# Changes to a minibinder against Nakamurella SsgA

The target is the sporulation and cell division protein SsgA from Nakamurella.

Target sequence: MYDFNTVEYRMTATVTEMVLISDPTMPPVHAELRYRSDDPFAVQLLLSIDQSPAITWVFGRDLLVEGVQAPAGIGDVQVFPVLDGTVIELRSGEQVASLLAHTQDLAAFLDHSIEIVPSGSESAYFEIEADLRDLPIHDAFEA

Starting binder sequence: MSERERRKAEAIAQLRRYLEAGRLLPSYVRANVVVGLMPFEVEKPEDIAEELERAKRGDYSEETRDWLIERLIEVLEEA

In silico complex, binder last:
């Protein structure tokens, strides 16, 4: 069944090249950062190395905003500045990937995302969506 | 002052600020040891390289972390 009442969203994306510094060969990694206004607290990081399929990580936008300035994160995603760049460290079980990124690319992406949904305004976008869900439209909650 | 010298001075200032604040996380120290000298085209001294191998095993004391950052500052100051 089609639902023509789907809420529109705005999106920005930035493509950048990172370096996998946890690998001794330090190979380049194709990276794309995405932000969507319908998921306003999160950013998506899409990574590809050579012929590997892209993998997607999702984490807090605030984590990235903080991490370009000072070490941030206590879980599977940690972000911190280094002398010439920003490191995004990704943990999955015992495996750790450390990615060196250009801070200016991260900053530009974050600026664009904040133009879409300002920092501190994220809840308003969920509140608007929740109000729309109060309409008598069945079954948003069926798995 | 050249762009390189300005970036070096900023790097030293950043390292000192975090060292004095006493908030050196192992991941921060490891990452800067691995890549902090690359922009300056400076060879990593053997003592730092040996300590990096210990760090890869997760064997970081606060004293080792402080020592590594102090050594990076010394290397940058001499470059």
């Amino acid at each position: 069944m089609y639902d023509f009442n789907t809420v529109e969203y705005r999106m920005t994306a930035t493509v950048t090249e990172m370096v996998l510094i946890s690998d001794p060969t330090m190979p380049p990694v194709h990276a794309e950062l995405r932000y969507r206004s319908d998921d306003p607290f999160a950013v998506q990081l899409l990574l590809s190395i050579d012929q590997s399929p892209a993998i997607t990580w999702v984490f807090g936008r605030d984590l990235l905003v903080e991490g370009v300035q000072a070490p941030a994160g206590i879980g599977d995603v940690q972000v911190f500045p280094v002398l010439d760049g920003t490191v995004i460290e990704l943990r999955s079980g015992e495996q750790v990937a450390s990615l060196l990124a250009h801070t200016q690319d991260l900053a530009a992406f974050l600026d664009h995302s904040i133009e879409i949904v300002p920092s501190g305004s994220e809840s308003a976008y969920f509140e608007i969506e929740a109000d729309l869900r109060d309409l008598p439209i069945h079954d948003a909650f069926e798995a | 002052m050249s762009e390189r010298e300005r970036r070096k001075a900023e790097a030293i200032a950043q390292l000192r600020r975090y060292l004095e604040a006493g908030r050196l996380l192992p991941s921060y120290v490891r990452a800067n040891v691995v890549v902090g000298l690359m922009p300056f085209e400076v060879e990593k001294p053997e003592d730092i390289a040996e300590e990096l191998e210990r760090a890869k095993r997760g064997d970081y004391s606060e004293e080792t972390r402080d020592w590594l950052i102090e050594r990076l500052i010394e290397v940058l100051e001499e470059a």

All structures and changes in binding described here are computed predictions, not laboratory measurements.

## 1. A55V

The A55V mutant is predicted to bind about as strongly as the starting design. The change enlarges a small nonpolar side chain in binder helix 3. Neither protein can be placed reliably on the target, so contacts offer no explanation. The starting sequence remains the working design.

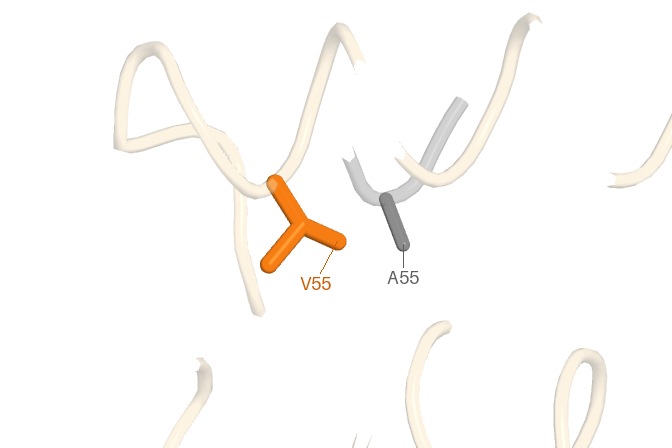
Close-up of A55V, with the old side chain gray and the new one orange; target residues, blue in close-ups, are too distant to be drawn here. Here and below, any dashes link polar atoms that lie close in one sampled model; a bond that most other predictions lack is treated as absent in the text.

## 2. Y18A/V35L/L76E

In the Y18A/V35L/L76E mutant, the modelled interaction with the target is weakened. The binder loses an aromatic ring in helix 1, gains bulk in helix 2 and trades a hydrophobic residue for an acidic one in helix 4. The binding geometry remains uncertain, and the three effects cannot be separated.

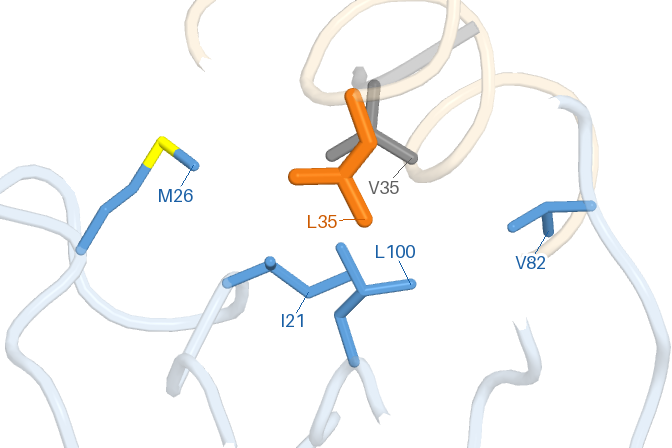
V35L with target residues I21, M26, V82 and L100.

## 3. A31L

The model suggests that A31L leaves affinity lower than before. A larger, branched side chain replaces a methyl group in binder helix 2. The extra bulk may be hard to accommodate, but no dependable contacts are available to support this.

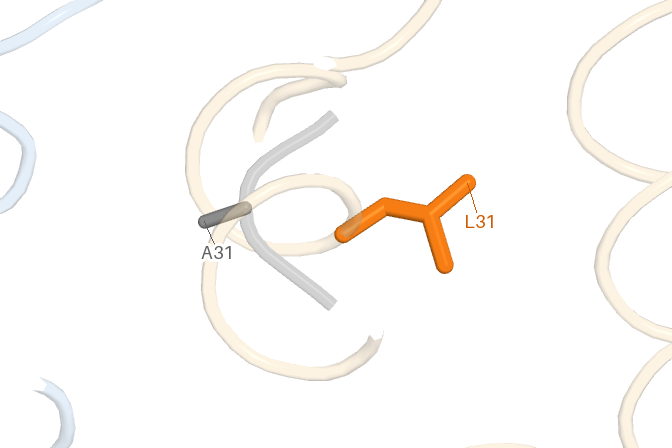
A31L, with the old binder laid onto the new pose and no target residue near enough to draw.

## 4. Y28F

The Y28F complex is expected to be about as tight as that of the working design. This change in binder helix 2 removes a hydroxyl and keeps the ring. The hydroxyl seems to matter little while the binder has no settled position on the target, and the change is not kept.

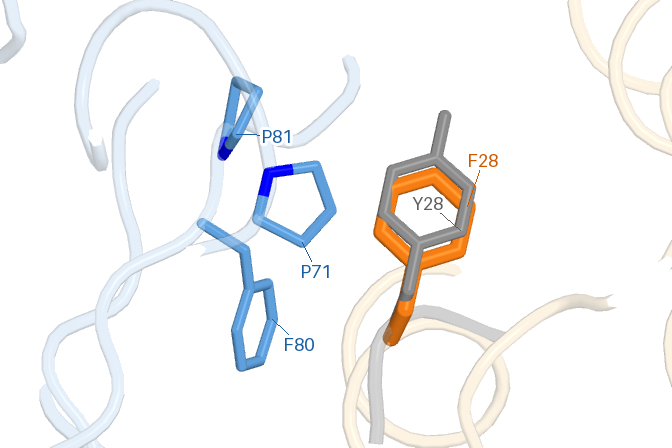
Y28F with target residues P71, F80 and P81.

## 5. R17E/S27P

Predicted binding after R17E/S27P is weaker. The mutant reverses a charge in binder helix 1 and introduces a rigid proline into helix 2. Its placement is as uncertain as before, leaving the loss unexplained and the working design unchanged.

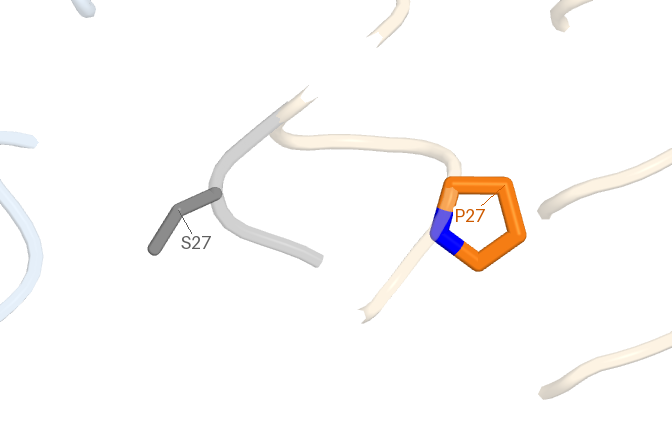
S27P, with the old binder superimposed on the new pose and no target residue close enough to show.

## 6. R30V/P39I

The R30V/P39I mutant is predicted to bind more strongly than the working design, and replaces it. Both changes lie in binder helix 2, and the binder now takes up a well-defined position. Its I39 rests against target loop residue D84, whereas its V30 makes no consistent contact. Replacing proline may regularize the helix while supplying a larger packing surface, although neither change is tested alone.

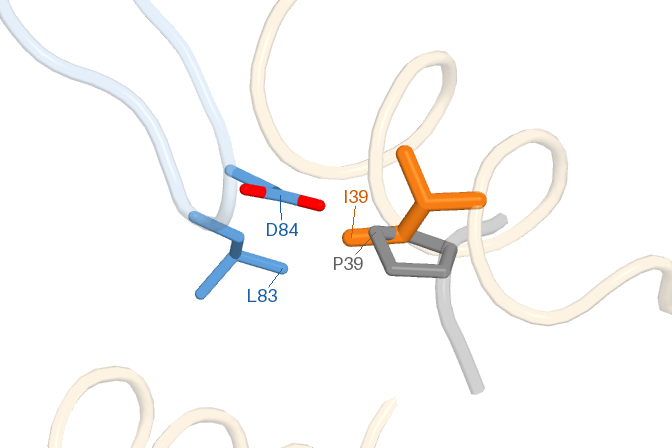
P39I with target residues L83 and D84.

## 7. N32L/M38Q

In the N32L/M38Q mutant, the computed interaction is greatly weakened. In helix 2 of the working design, N32 packs against target V82 and hydrogen-bonds to the backbone of target L83, while M38 meets target M26. Leucine cannot form that hydrogen bond, and glutamine is a more polar partner for methionine. Either change could explain why the mutant has no reliable placement.

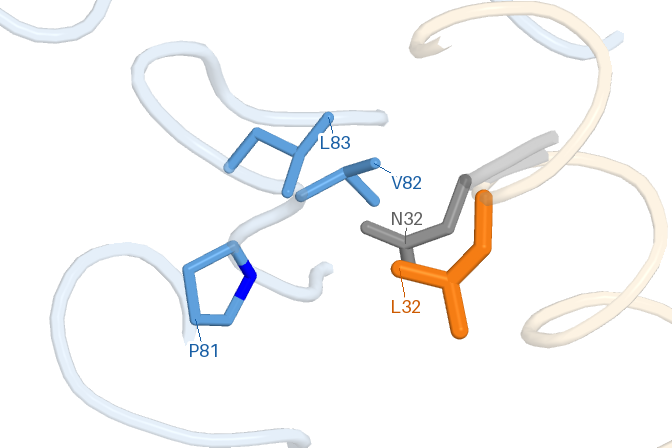
N32L with target residues P81, V82 and L83.

## 8. V35M

The model suggests that V35M leaves affinity far lower than before. Binder V35, in helix 2, sits against the hydrophobic target strand residues V82 and L100. With methionine there, the complex loses its defined arrangement. The longer, more flexible side chain probably fits poorly in a space that suits compact valine.

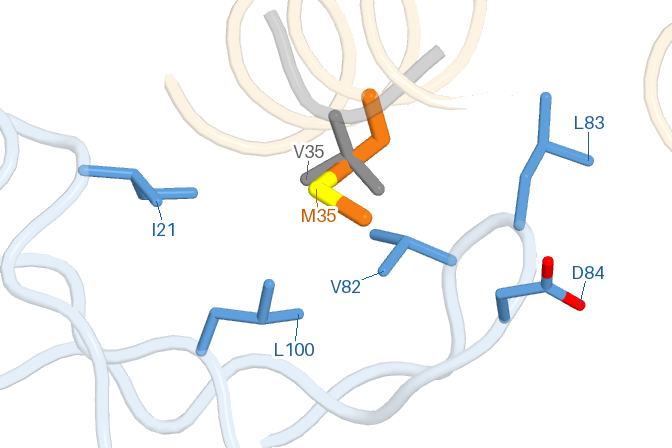
V35M with target residues I21, V82, L83, D84 and L100.

## 9. Y28I

The Y28I complex is predicted to be much tighter, and this mutant becomes the working design. Binder residue 28, in helix 2, contacts target P71 in a loop and target F80 in a strand both before and after the change. The gain therefore seems to come from a better fit to the same partners. Since phenylalanine makes little difference in mutant 4, albeit in the starting sequence, the branched aliphatic shape may matter more than removal of the hydroxyl.

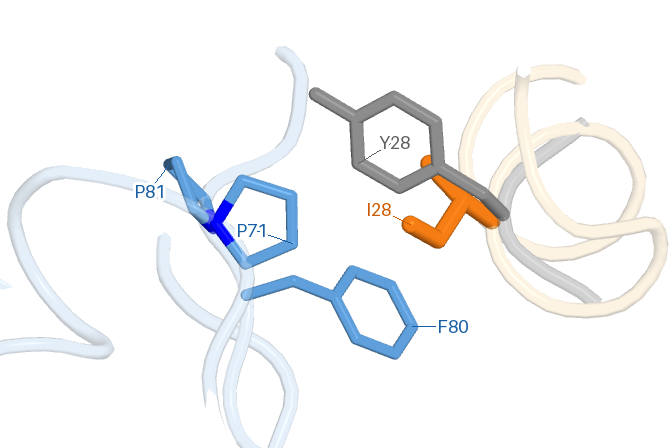
Y28I with target residues P71, F80 and P81.

## 10. N32L

Predicted binding after N32L alone is much weaker. Leucine in binder helix 2 preserves the packing against target V82 but loses the hydrogen bond to the target L83 backbone. Binder Q14 gains a hydrogen bond to that backbone and binder Y18 gains contact with target P71, yet these do not compensate. This suggests that the asparagine amide provides a precisely placed polar anchor among otherwise nonpolar contacts.

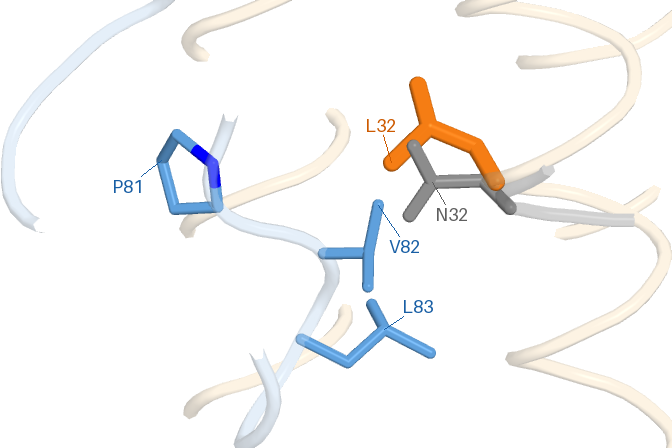
N32L beside target residues P81, V82 and L83.

## 11. V35A/E41G

The V35A/E41G mutant is expected to bind far less strongly than the working design. Binder V35, in helix 2, contacts target V82, L83 and L100 beforehand, while binder loop residue E41 has no stable partner on the target. The mutant cannot be positioned with confidence. Alanine plausibly leaves the hydrophobic patch underfilled, although added loop flexibility from glycine may contribute.

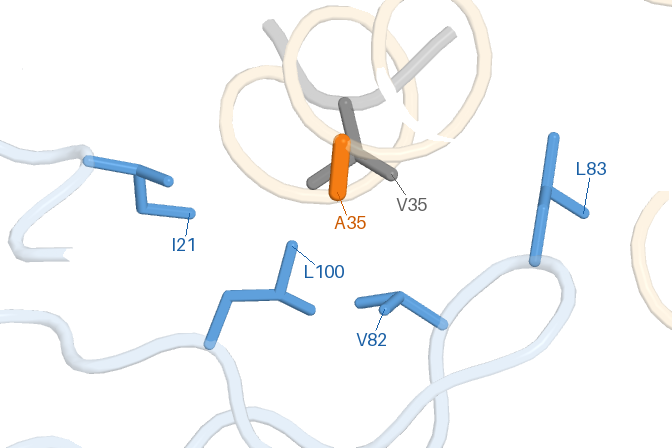
V35A with target residues I21, V82, L83 and L100.

## 12. I28V/I39Y

In the I28V/I39Y mutant, the modelled interaction is sharply weakened. Within binder helix 2, the shorter V28 keeps target F80 but no longer reaches target P71, and Y39 lies against target D84 as isoleucine does. Binder M38 also loses contact with target M26. Reduced reach at position 28, a helix displaced by the bulky tyrosine, or both could be responsible.

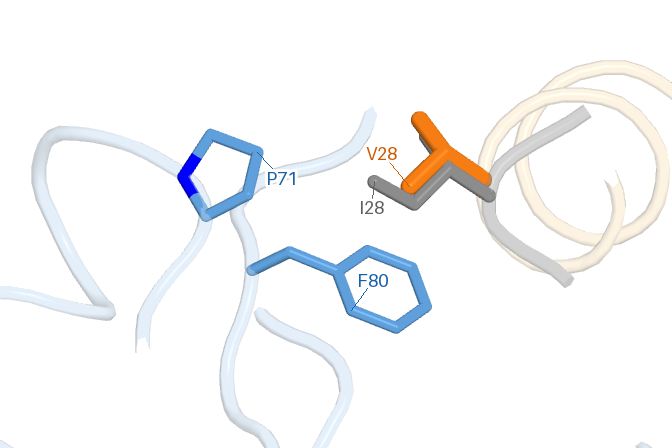
I28V with target residues P71 and F80.

## 13. L15V

The model suggests that L15V lowers affinity. Residue 15, in binder helix 1, touches target L83 as either leucine or valine, and binder I39 gains a contact with the same residue. These contacts do not account for the decline, though the shorter valine may cover the target leucine less well.

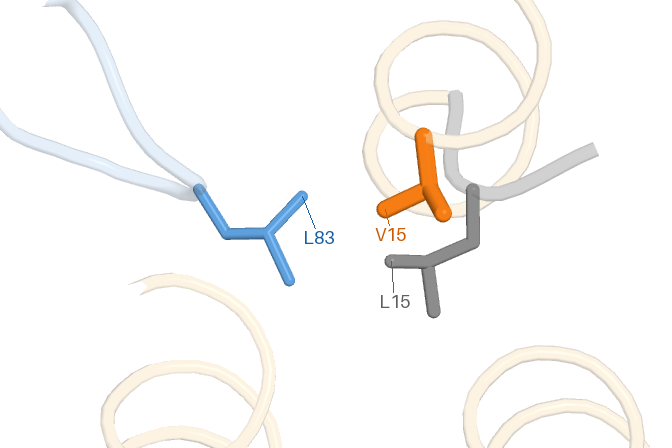
L15V with target residue L83.

## 14. A31Y

The A31Y complex is computed to be far less tight than that of the working design. Binder A31, in helix 2, lies against target F80, whereas tyrosine gives up that contact for target I21 and S98. Together with the decline for A31L, this suggests that a small residue is needed to let the helix sit close to the target strand.

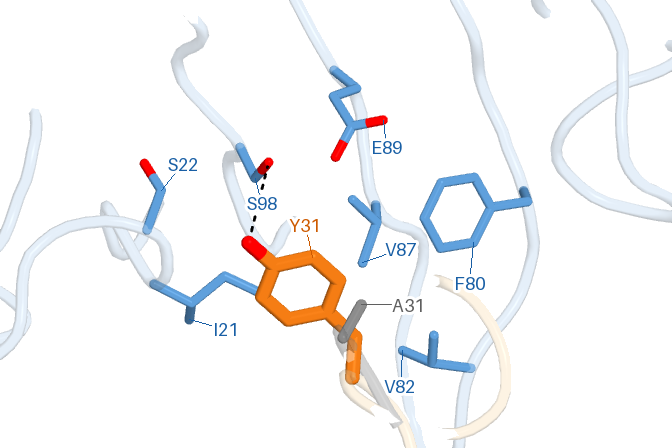
A31Y with target residues I21, S22, F80, V82, V87, E89 and S98.

## 15. S27P/A55V/E62D

Predicted binding after S27P/A55V/E62D is stronger, and all three changes enter the working design. In binder helix 2, S27 hydrogen-bonds to target E89, whereas P27 only grazes target F80, E89 and R91. Binder residues 55 in helix 3 and 62 in helix 4 make no persistent target contact before or after, and binder V35 loses its contact with target V82.

The contacts thus do not explain the gain. Proline might stiffen the beginning of helix 2, but it also appears in mutant 5, where predicted binding falls. Any benefit from it would depend on the rest of the sequence, and no single change can be credited.

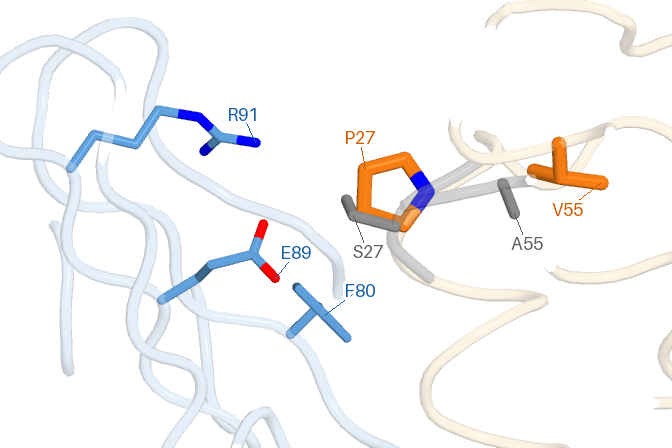
S27P and A55V with target residues F80, E89 and R91.

## 16. L15Y/N32M/V34D

The L15Y/N32M/V34D mutant is predicted to bind much less strongly than the working design. In binder helix 1, a large ring replaces the leucine that meets target L83. In helix 2, methionine removes the amide that bonds to the target L83 backbone, and aspartate puts a charge where valine lightly brushes the nonpolar target residues I21 and M26. Each could contribute, and the mutant has no clear binding geometry.

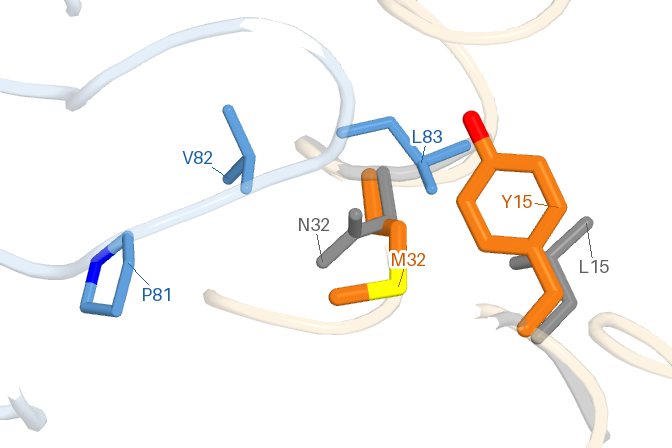
N32M and L15Y with target residues P81, V82 and L83, the mutant being laid onto the earlier design's pose.

## 17. L15I/P27M/N32I

In the L15I/P27M/N32I mutant, the predicted interaction is greatly weakened. The changes reshape the binder's helix 1 contact with target L83, place a long side chain where its proline skims target F80, E89 and R91, and remove its N32 amide. The mutant's position becomes uncertain. Loss of the hydrogen bond to the target L83 backbone is a likely factor, given mutant 10, but is not isolated here.

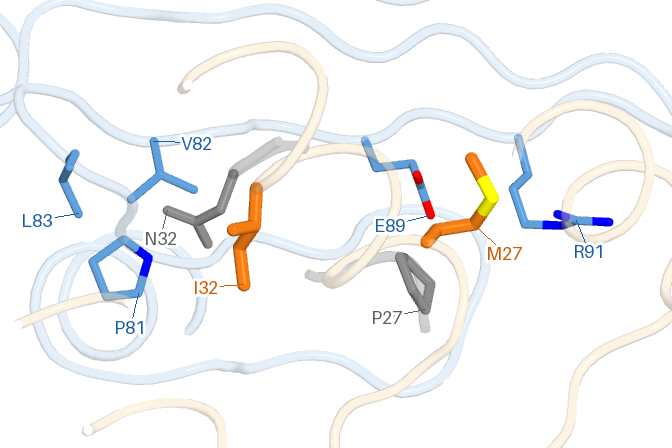
P27M and N32I with target residues P81, V82, L83, E89 and R91.

## 18. A11S/Y18P/A31V

The model suggests that A11S/Y18P/A31V leaves affinity far lower than before. In helix 1 of the working design, A11 contacts target L83 and Y18 lies just within reach of target P81, V82 and L83; in helix 2, A31 meets target F80. The mutant has no dependable placement. Serine adds polarity at a nonpolar contact, proline may disrupt the helix and valine may crowd the target surface, but their effects cannot be distinguished.

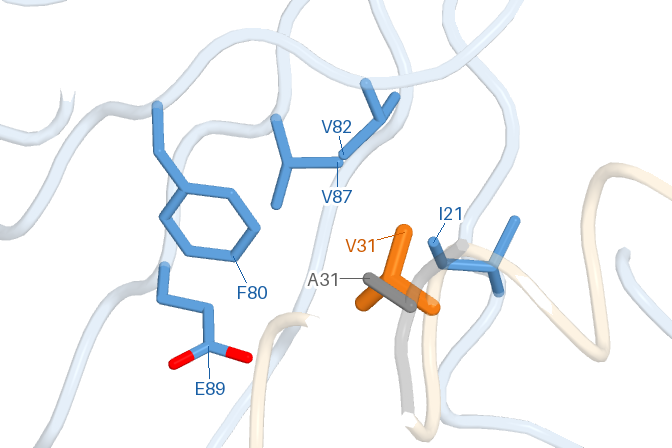
A31V with target residues I21, F80, V82, V87 and E89.

## Final design and target preferences

The best design is mutant 15, which carries S27P/Y28I/R30V/P39I/A55V/E62D relative to the start. It is predicted to bind far more strongly than the starting design, through a confidently modelled interface.

Final binder sequence: MSERERRKAEAIAQLRRYLEAGRLLPPIVVANVVVGLMIFEVEKPEDIAEELERVKRGDYSDETRDWLIERLIEVLEEA

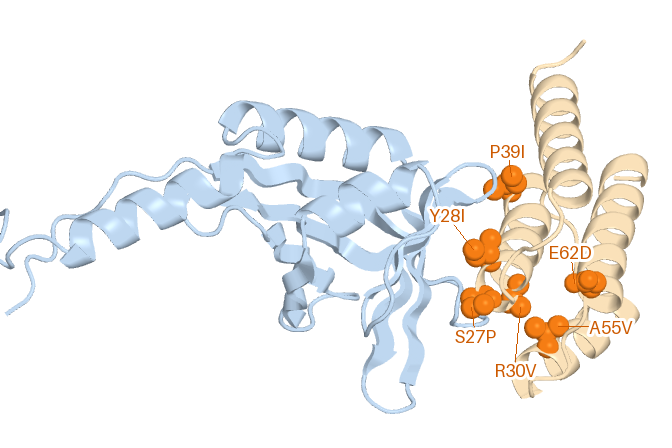
The whole final complex, with the target pale blue, the binder pale orange and the side chains that differ from the start as orange spheres.

The predictions favor a binder that covers the target segment from F80 to D84 with closely fitted nonpolar side chains and well-placed polar groups. Binder helix 2 carries most of the interface. It does best with isoleucine at 28 against target P71 and F80, a small alanine at 31 against target F80, and a compact valine at 35 against target L83 and L100. Asparagine is favored at binder position 32, where it both packs against target V82 and hydrogen-bonds to the target L83 backbone. Binder M38 and I39 extend the packing to target M26 and D84, respectively, although neither position is changed in isolation.

From helix 1, binder A11, Q14 and L15 gather around target L83, with leucine preferred over valine at 15. Binder R7 forms a salt bridge with target D84, suggesting a use for positive charge at this untested position.

The predictions disfavor bulky residues at binder position 31, hydrophobic replacements for N32 and methionine at 35, and they rank tyrosine well below isoleucine at 28. Shrinking binder residue 28 or 35 also appears unfavorable, though that evidence comes from combined changes. Overall, predicted binding to this target appears to depend more on side-chain fit and the backbone hydrogen bond than on added hydrophobic bulk.